Editing a nanobody against a cyanovirin-N domain protein

The site on this Aspergillus cyanovirin-N domain-containing protein posed a mixed chemical problem. Aromatic side chains lay among charged groups of both signs, so a binder had to cover greasy surface while accommodating polar neighbours.

Target sequence: MKLHFALSLFTLAPIVWAADYLSTCSDCRLASSDPPNLSCACQTLDGSDRTTTINLNTCIINAGGILRQQRRGNFAGSCDSISYSANGDLKALCRNGVKDDSDNWITINLNDVLSNFDGNLGC

Starting nanobody: QVQLVESGGGLVQPGGSLRLSCAASGFTISNYSLYWVRQAPGKGPEWLSHMDANGDTTKYTDSVKGRFTISRDNAKNTLYLQMNSLKPDDTAVYYCVAVESDGNFLPYWGQGTQVTVSS

Structure prediction before any mutation:
């Protein structure tokens, strides 16, 4: 029996931070698809609203047919047909990285990705 | 390598005070928007305070306004949160967050420091 338990060289995953933009942002829509800009009205700390826009390429990677949060991940470089639903779902047709390079419909919920920074969307 | 490290947390009685520090390395905080956020067990994040990049504007959420003060020392590359009149409801992990002022809103997060307010 081979024992390469030495290791999961994977560091302990950081605690997943609940981003939760939906609790303080409304009227969200995909303002463009290339680049994939999401626009919302988001509450400031002092209770007013501000229109804010984020390029989702700064937040998400297509990792072999799985969308994940990743800084500057540029998911739209390998995904097409990007759409957004009011419940926070972002849907796209993405390359899955297998030998035939086929595509999959993939969804990520942006409430796990985006935060409201005093009236500014960020990730 | 960019890093934010919080310190100064601990156990304190109701009515007490603590000063949290957030030391930045790998970048200079003077051009960053700076935030304090806390998360209590089983709850979503609560955004407490924001200092804009030039340091001229500070904001607070209502639950901490008048009790907490955000400040920074650019020479020490450090952000602070002075917390006075602490209550049991202030028990949480406290995080600092830095966002570059060029409008990219791509934050750096600290790893957090625990504050426990208990009689």

All structures and binding outcomes here were computed, and none was measured. Numbering is sequential along each chain, rather than by an antibody scheme.

The nanobody began with its framework against target Trp17, its CDR2 at target Asp118, and its CDR3 along target Arg71, Phe117 and the terminal Cys123. Each candidate was made from, and compared with, the working design, meaning the best so far.

The first candidate combined K59L and L106P. In CDR2, Lys59 had touched target Leu45 and formed a salt bridge with Asp118; in CDR3, Leu106 had rested against target Thr58, Arg71 and Arg72. The predictions suggested that this binder may well bind far less avidly. No reliable pose emerged, leaving the lost charge and the constrained backbone both suspect.

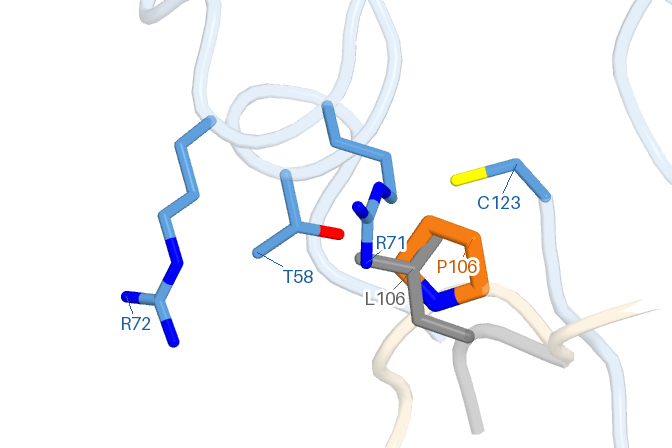
L106P beside target Thr58, Arg71, Arg72 and Cys123, with the old side chain gray, the new one orange and target residues blue. The close-ups each come from a single predicted structure, whose polar contacts are dashed; some don't hold up in repeat predictions, and the text doesn't count them.

Next came I29L and F105Y. Ile29 in CDR1 had no steady target contact, while Phe105 in CDR3 lay against target Asn120 and shared a backbone hydrogen bond with Cys123. Predicted affinity improved, and this became the working design. Tyr105 kept those contacts and added a hydrogen bond to Asn120; Leu29 stayed off the interface. Binder Glu100 gained salt bridges to target Arg71 and Arg72, though Leu106 lost a backbone hydrogen bond to Arg71. Neither edit could be credited alone.

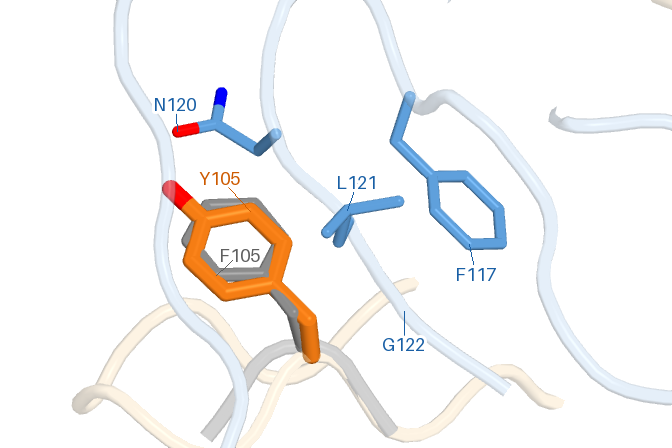
F105Y near target Phe117, Asn120, Leu121 and Gly122.

Y105I and P107Q replaced that tyrosine and a CDR3 proline, which had touched target Phe117 and Cys123 and hydrogen-bonded to Arg71 through its backbone. Modelled engagement faded sharply. Without a dependable pose, contacts offered no explanation.

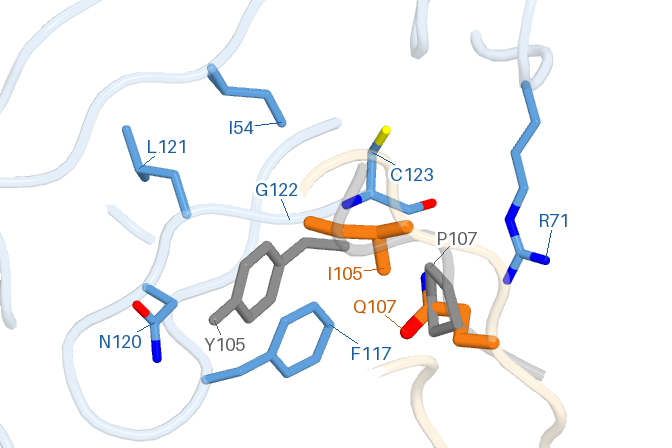
Y105I and P107Q among target Arg71, Phe117, Asn120 and Cys123.

Y105T and P107I altered the same residues, facing target Asn120 and Phe117 respectively. Predicted binding was worse than the working design's. Thr105 left Asn120 for Gly122, which Ile107 also reached. The pose shifted and CDR2 lost packing against target Leu45 and Asp118, perhaps because the branched side chains seated CDR3 differently.

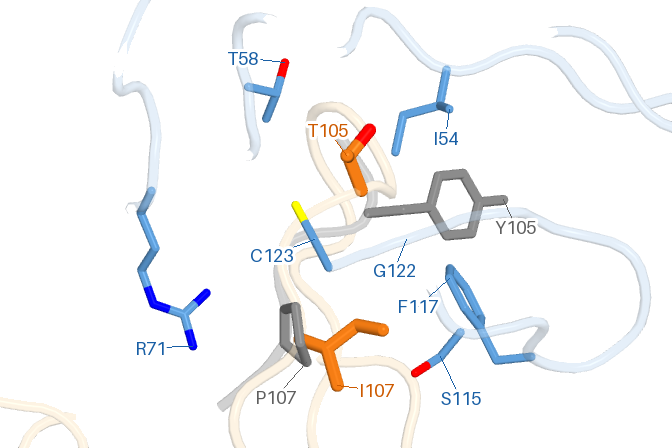
Y105T and P107I near target Arg71, Phe117, Gly122 and Cys123.

P107A alone removed the proline ring from beside target Phe117 and Cys123. It was flagged as probably far tighter in the predictions, and became the working design. Ala107 gave up Cys123 but kept Phe117 and the backbone bond to Arg71, while binder Tyr35 gained contact with target Asp118. A smaller, less constrained residue plausibly let the surrounding interface settle.

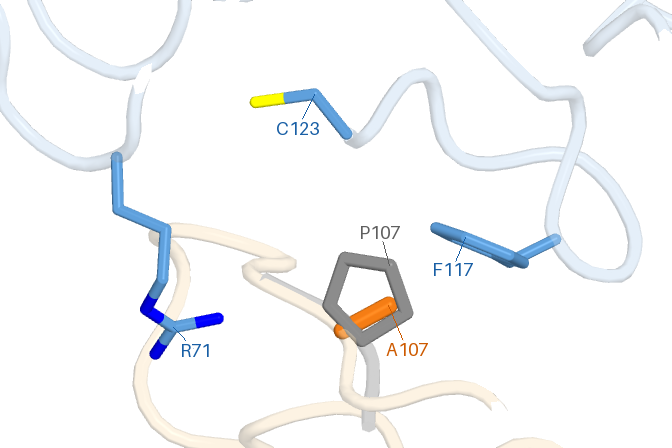
P107A beside target Arg71, Phe117 and Cys123.

L106D put an acid in place of the leucine, which now touched target Thr58, Arg71, Arg72 and Cys123. Computed association seemed to deteriorate greatly. Asp106 formed salt bridges with both arginines but lost Thr58 and Cys123, and binder Tyr35 and His50 packed less against target Asp118. Charge pairing apparently could not replace the leucine's nonpolar coverage.

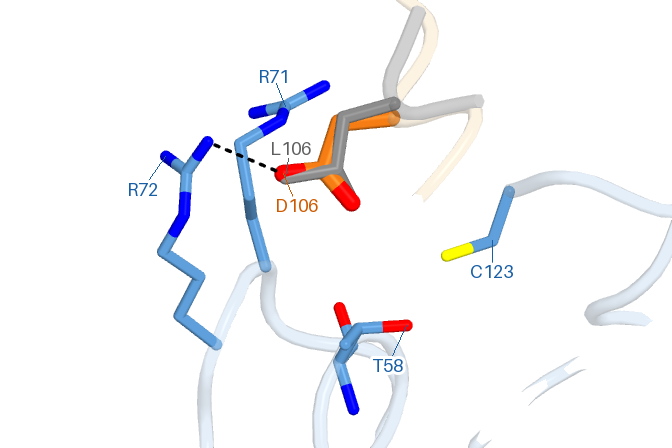
L106D among target Thr58, Arg71, Arg72 and Cys123.

L106V shortened the same leucine between target Thr58 and the arginines. By prediction, the binder may well bind much less avidly. Val106 reached only Arg71, which lost its salt bridge with binder Glu100 and its hydrogen bond with binder Tyr108. Being hydrophobic seemed insufficient without the reach.

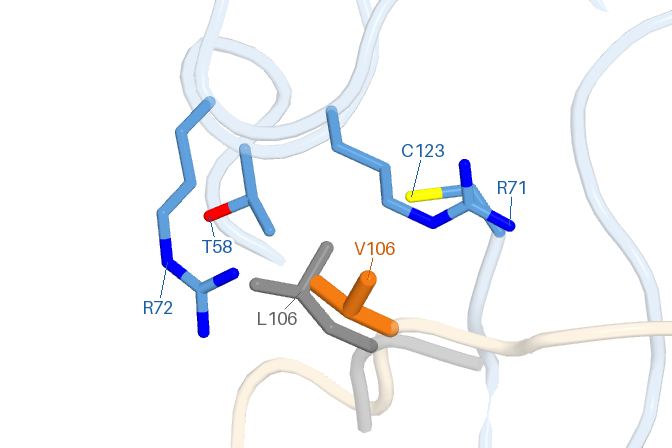
L106V beside target Thr58, Arg71, Arg72 and Cys123.

Y105L and L106I changed the tyrosine at target Asn120 and the leucine at the arginine patch. Predicted affinity declined steeply. Leu105 touched Asn120 and Leu121 without the side-chain hydrogen bond, and Ile106 lost Cys123. Binder Glu100 parted from Arg71, and Tyr35 lost its hydrogen bond to the target Phe117 backbone. Either altered shape could have unsettled the loop.

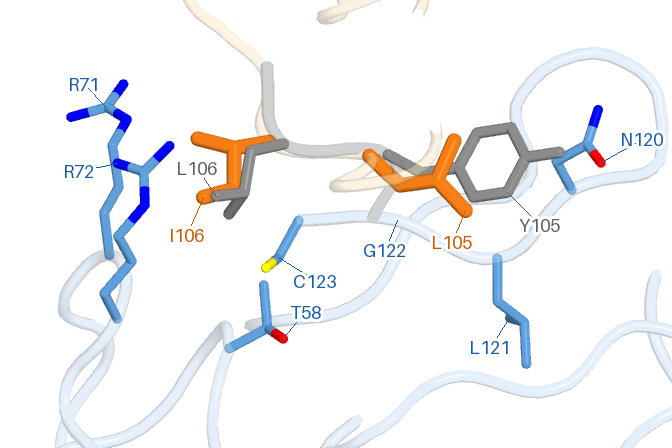
Y105L and L106I near target Thr58, Arg71, Arg72, Asn120 and Cys123.

K59S trimmed the lysine that touched target Leu45 and paired with Asp118. Modelled engagement likely faded relative to the working design. Ser59 only grazed those residues, suggesting that the lysine's length, charge or both were useful.

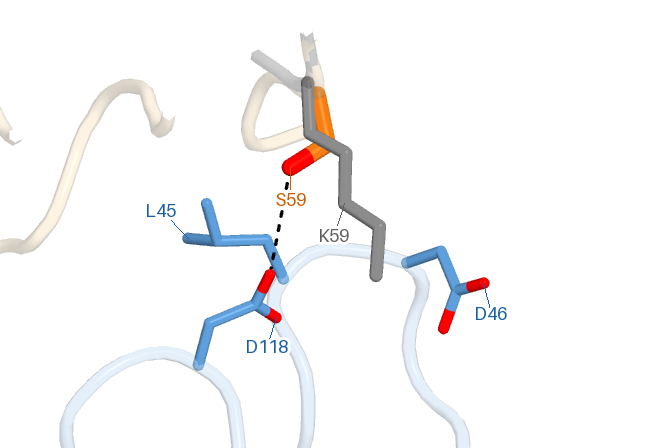
K59S near target Leu45, Asp46 and Asp118.

Y105F removed the hydroxyl from the tyrosine hydrogen-bonded to target Asn120. Predicted binding was on par with the working design, which kept Tyr105. Phe105 still lay against Asn120 and held the backbone bond to Cys123. The hydroxyl thus appeared dispensable here, casting doubt on it as the source of the earlier gain with I29L and F105Y.

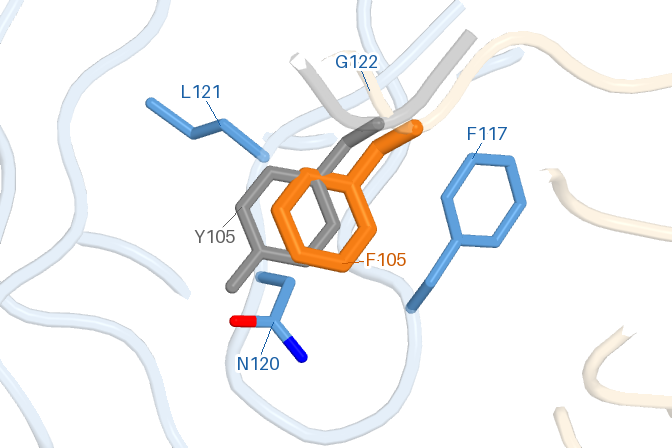
Y105F beside target Phe117, Asn120, Leu121 and Gly122.

Y105I and L106F moved the aromatic ring one position along, from the residue at target Asn120 to the one spanning Thr58 and the arginines. The computation flagged this as probably far looser. Phe106 retained the leucine's partners, but Ile105 traded Asn120 for Phe117, Leu121 and Gly122, and binder Glu100 lost Arg72. Touching more residues evidently did not ensure a better fit.

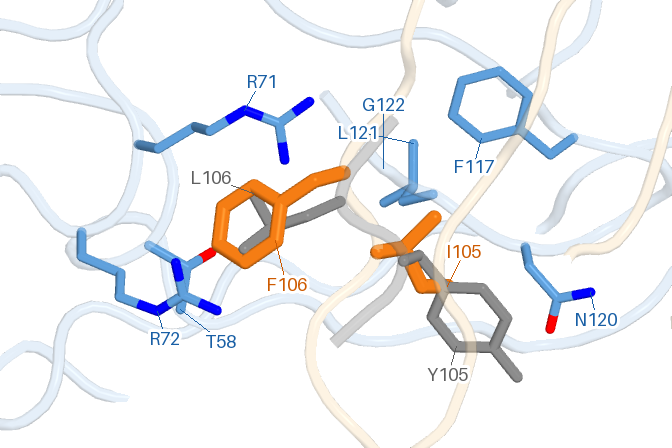
Y105I and L106F among target Thr58, Arg71, Arg72, Phe117 and Asn120.

Y105K and A107P replaced the tyrosine at target Asn120 and the alanine at Phe117. Predicted association deteriorated markedly. Lys105 merely brushed Leu121 and Gly122, losing the backbone bond to Cys123. Pro107 regained Cys123 while binder Tyr35 lost Asp118, reversing the changes seen with P107A. Both edits probably contributed.

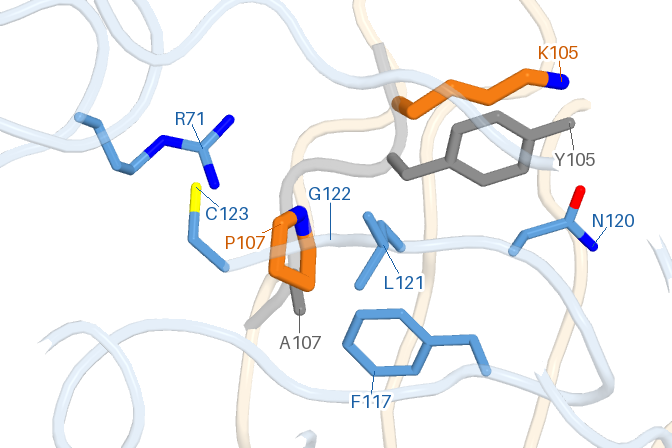
Y105K and A107P near target Arg71, Phe117, Asn120 and Cys123.

K59R and L106P changed the lysine at target Leu45 and Asp118 and the leucine at the arginine patch. The modelled binder may well bind far less avidly. Arg59 preserved the salt bridge but not the Leu45 contact. Pro106 touched only Arg71 and Cys123, and neighbouring Tyr105 came off target Asn120. Proline may have distorted the loop, although it was never tested alone.

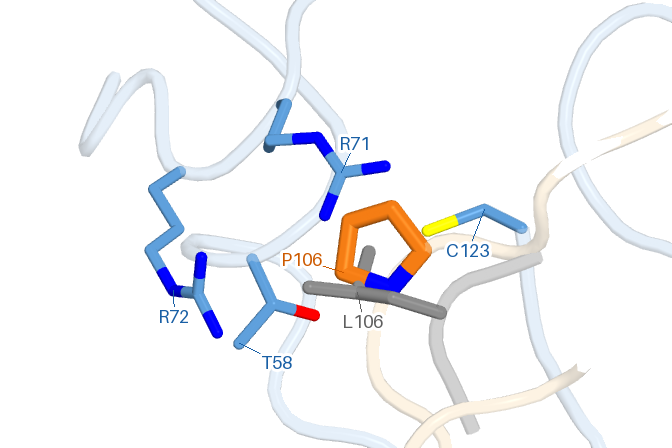
L106P beside target Thr58, Arg71, Arg72 and Cys123.

Y105H and A107Y exchanged the ring at target Asn120 and enlarged the alanine at Phe117. Predicted affinity fell sharply. His105 moved to Leu121 and Gly122, and Tyr107 added contacts with Gly122 and Cys123. Meanwhile, target Arg71 lost its salt bridge with binder Glu100 and its hydrogen bond with Tyr108, possibly because the added bulk displaced CDR3.

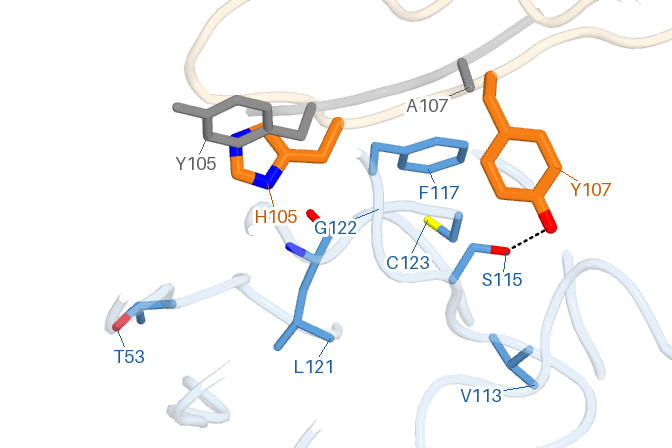
A107Y and Y105H among target Phe117, Leu121, Gly122 and Cys123.

Y35F altered the CDR1 tyrosine that touched target Phe117 and Asp118 and hydrogen-bonded to the Phe117 backbone. Computed engagement likely remained steady, and Tyr35 was retained. Phe35 kept the packing without the hydrogen bond, while binder Lys59 gained a salt bridge to target Asp46. The ring seemed to matter more than its hydroxyl.

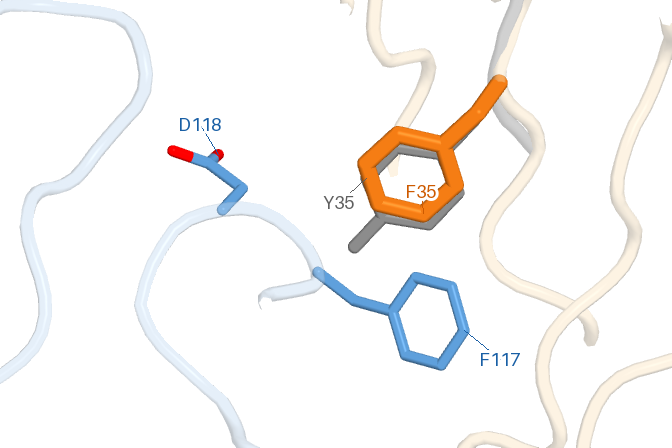
Y35F beside target Phe117 and Asp118.

E100D and Y108G shortened the CDR3 glutamate bridging target Arg71 and Arg72 and removed the tyrosine side chain that lay against and hydrogen-bonded to Arg71. Predicted binding was far worse than the working design's. No trustworthy pose was obtained; weakened support for Arg71 was a plausible cause, but the edits could not be separated.

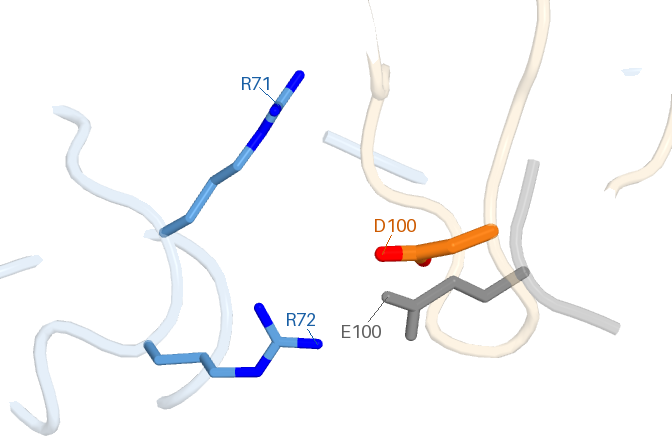
E100D near target Arg71 and Arg72.

The best design overall carried I29L, F105Y and P107A. It had a confidently modelled interface and was predicted to bind far better than the start.

Final nanobody: QVQLVESGGGLVQPGGSLRLSCAASGFTLSNYSLYWVRQAPGKGPEWLSHMDANGDTTKYTDSVKGRFTISRDNAKNTLYLQMNSLKPDDTAVYYCVAVESDGNYLAYWGQGTQVTVSS

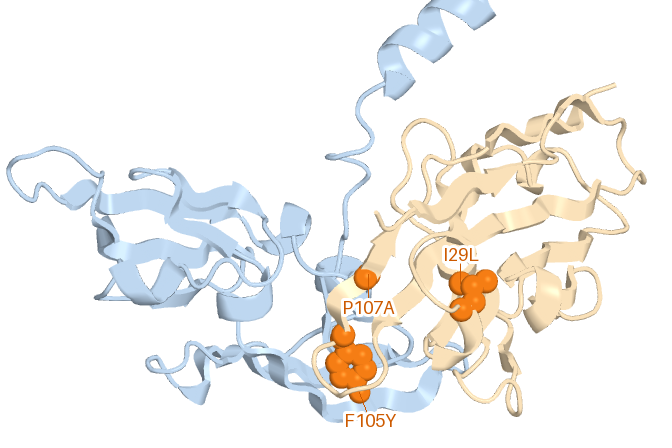
The final complex, with the target pale blue, the binder pale orange and side chains that differ from the start as orange spheres.

The predictions favored a binder that surrounded target Phe117 with Tyr35, Trp47, Val99 and a small Ala107, and met target Asp118 with His50 and a long, positive Lys59. At target Arg71 and Arg72, they favored leucine at binder position 106, supported by Glu100 and Tyr108. Either tyrosine or phenylalanine served at 35, and likewise at 105, where the ring met target Asn120 and the backbone bonded to Cys123. Framework Trp109 lay against target Trp17 but went untested.

The predictions argued against shorter or acidic residues at 106, serine at 59 and proline at 107. Bulky residues at 107, proline at 106 and replacements other than phenylalanine for Tyr105 also fared poorly, though only in paired edits. Preserving the fit of the whole CDR3 appeared to matter more than adding individual contacts.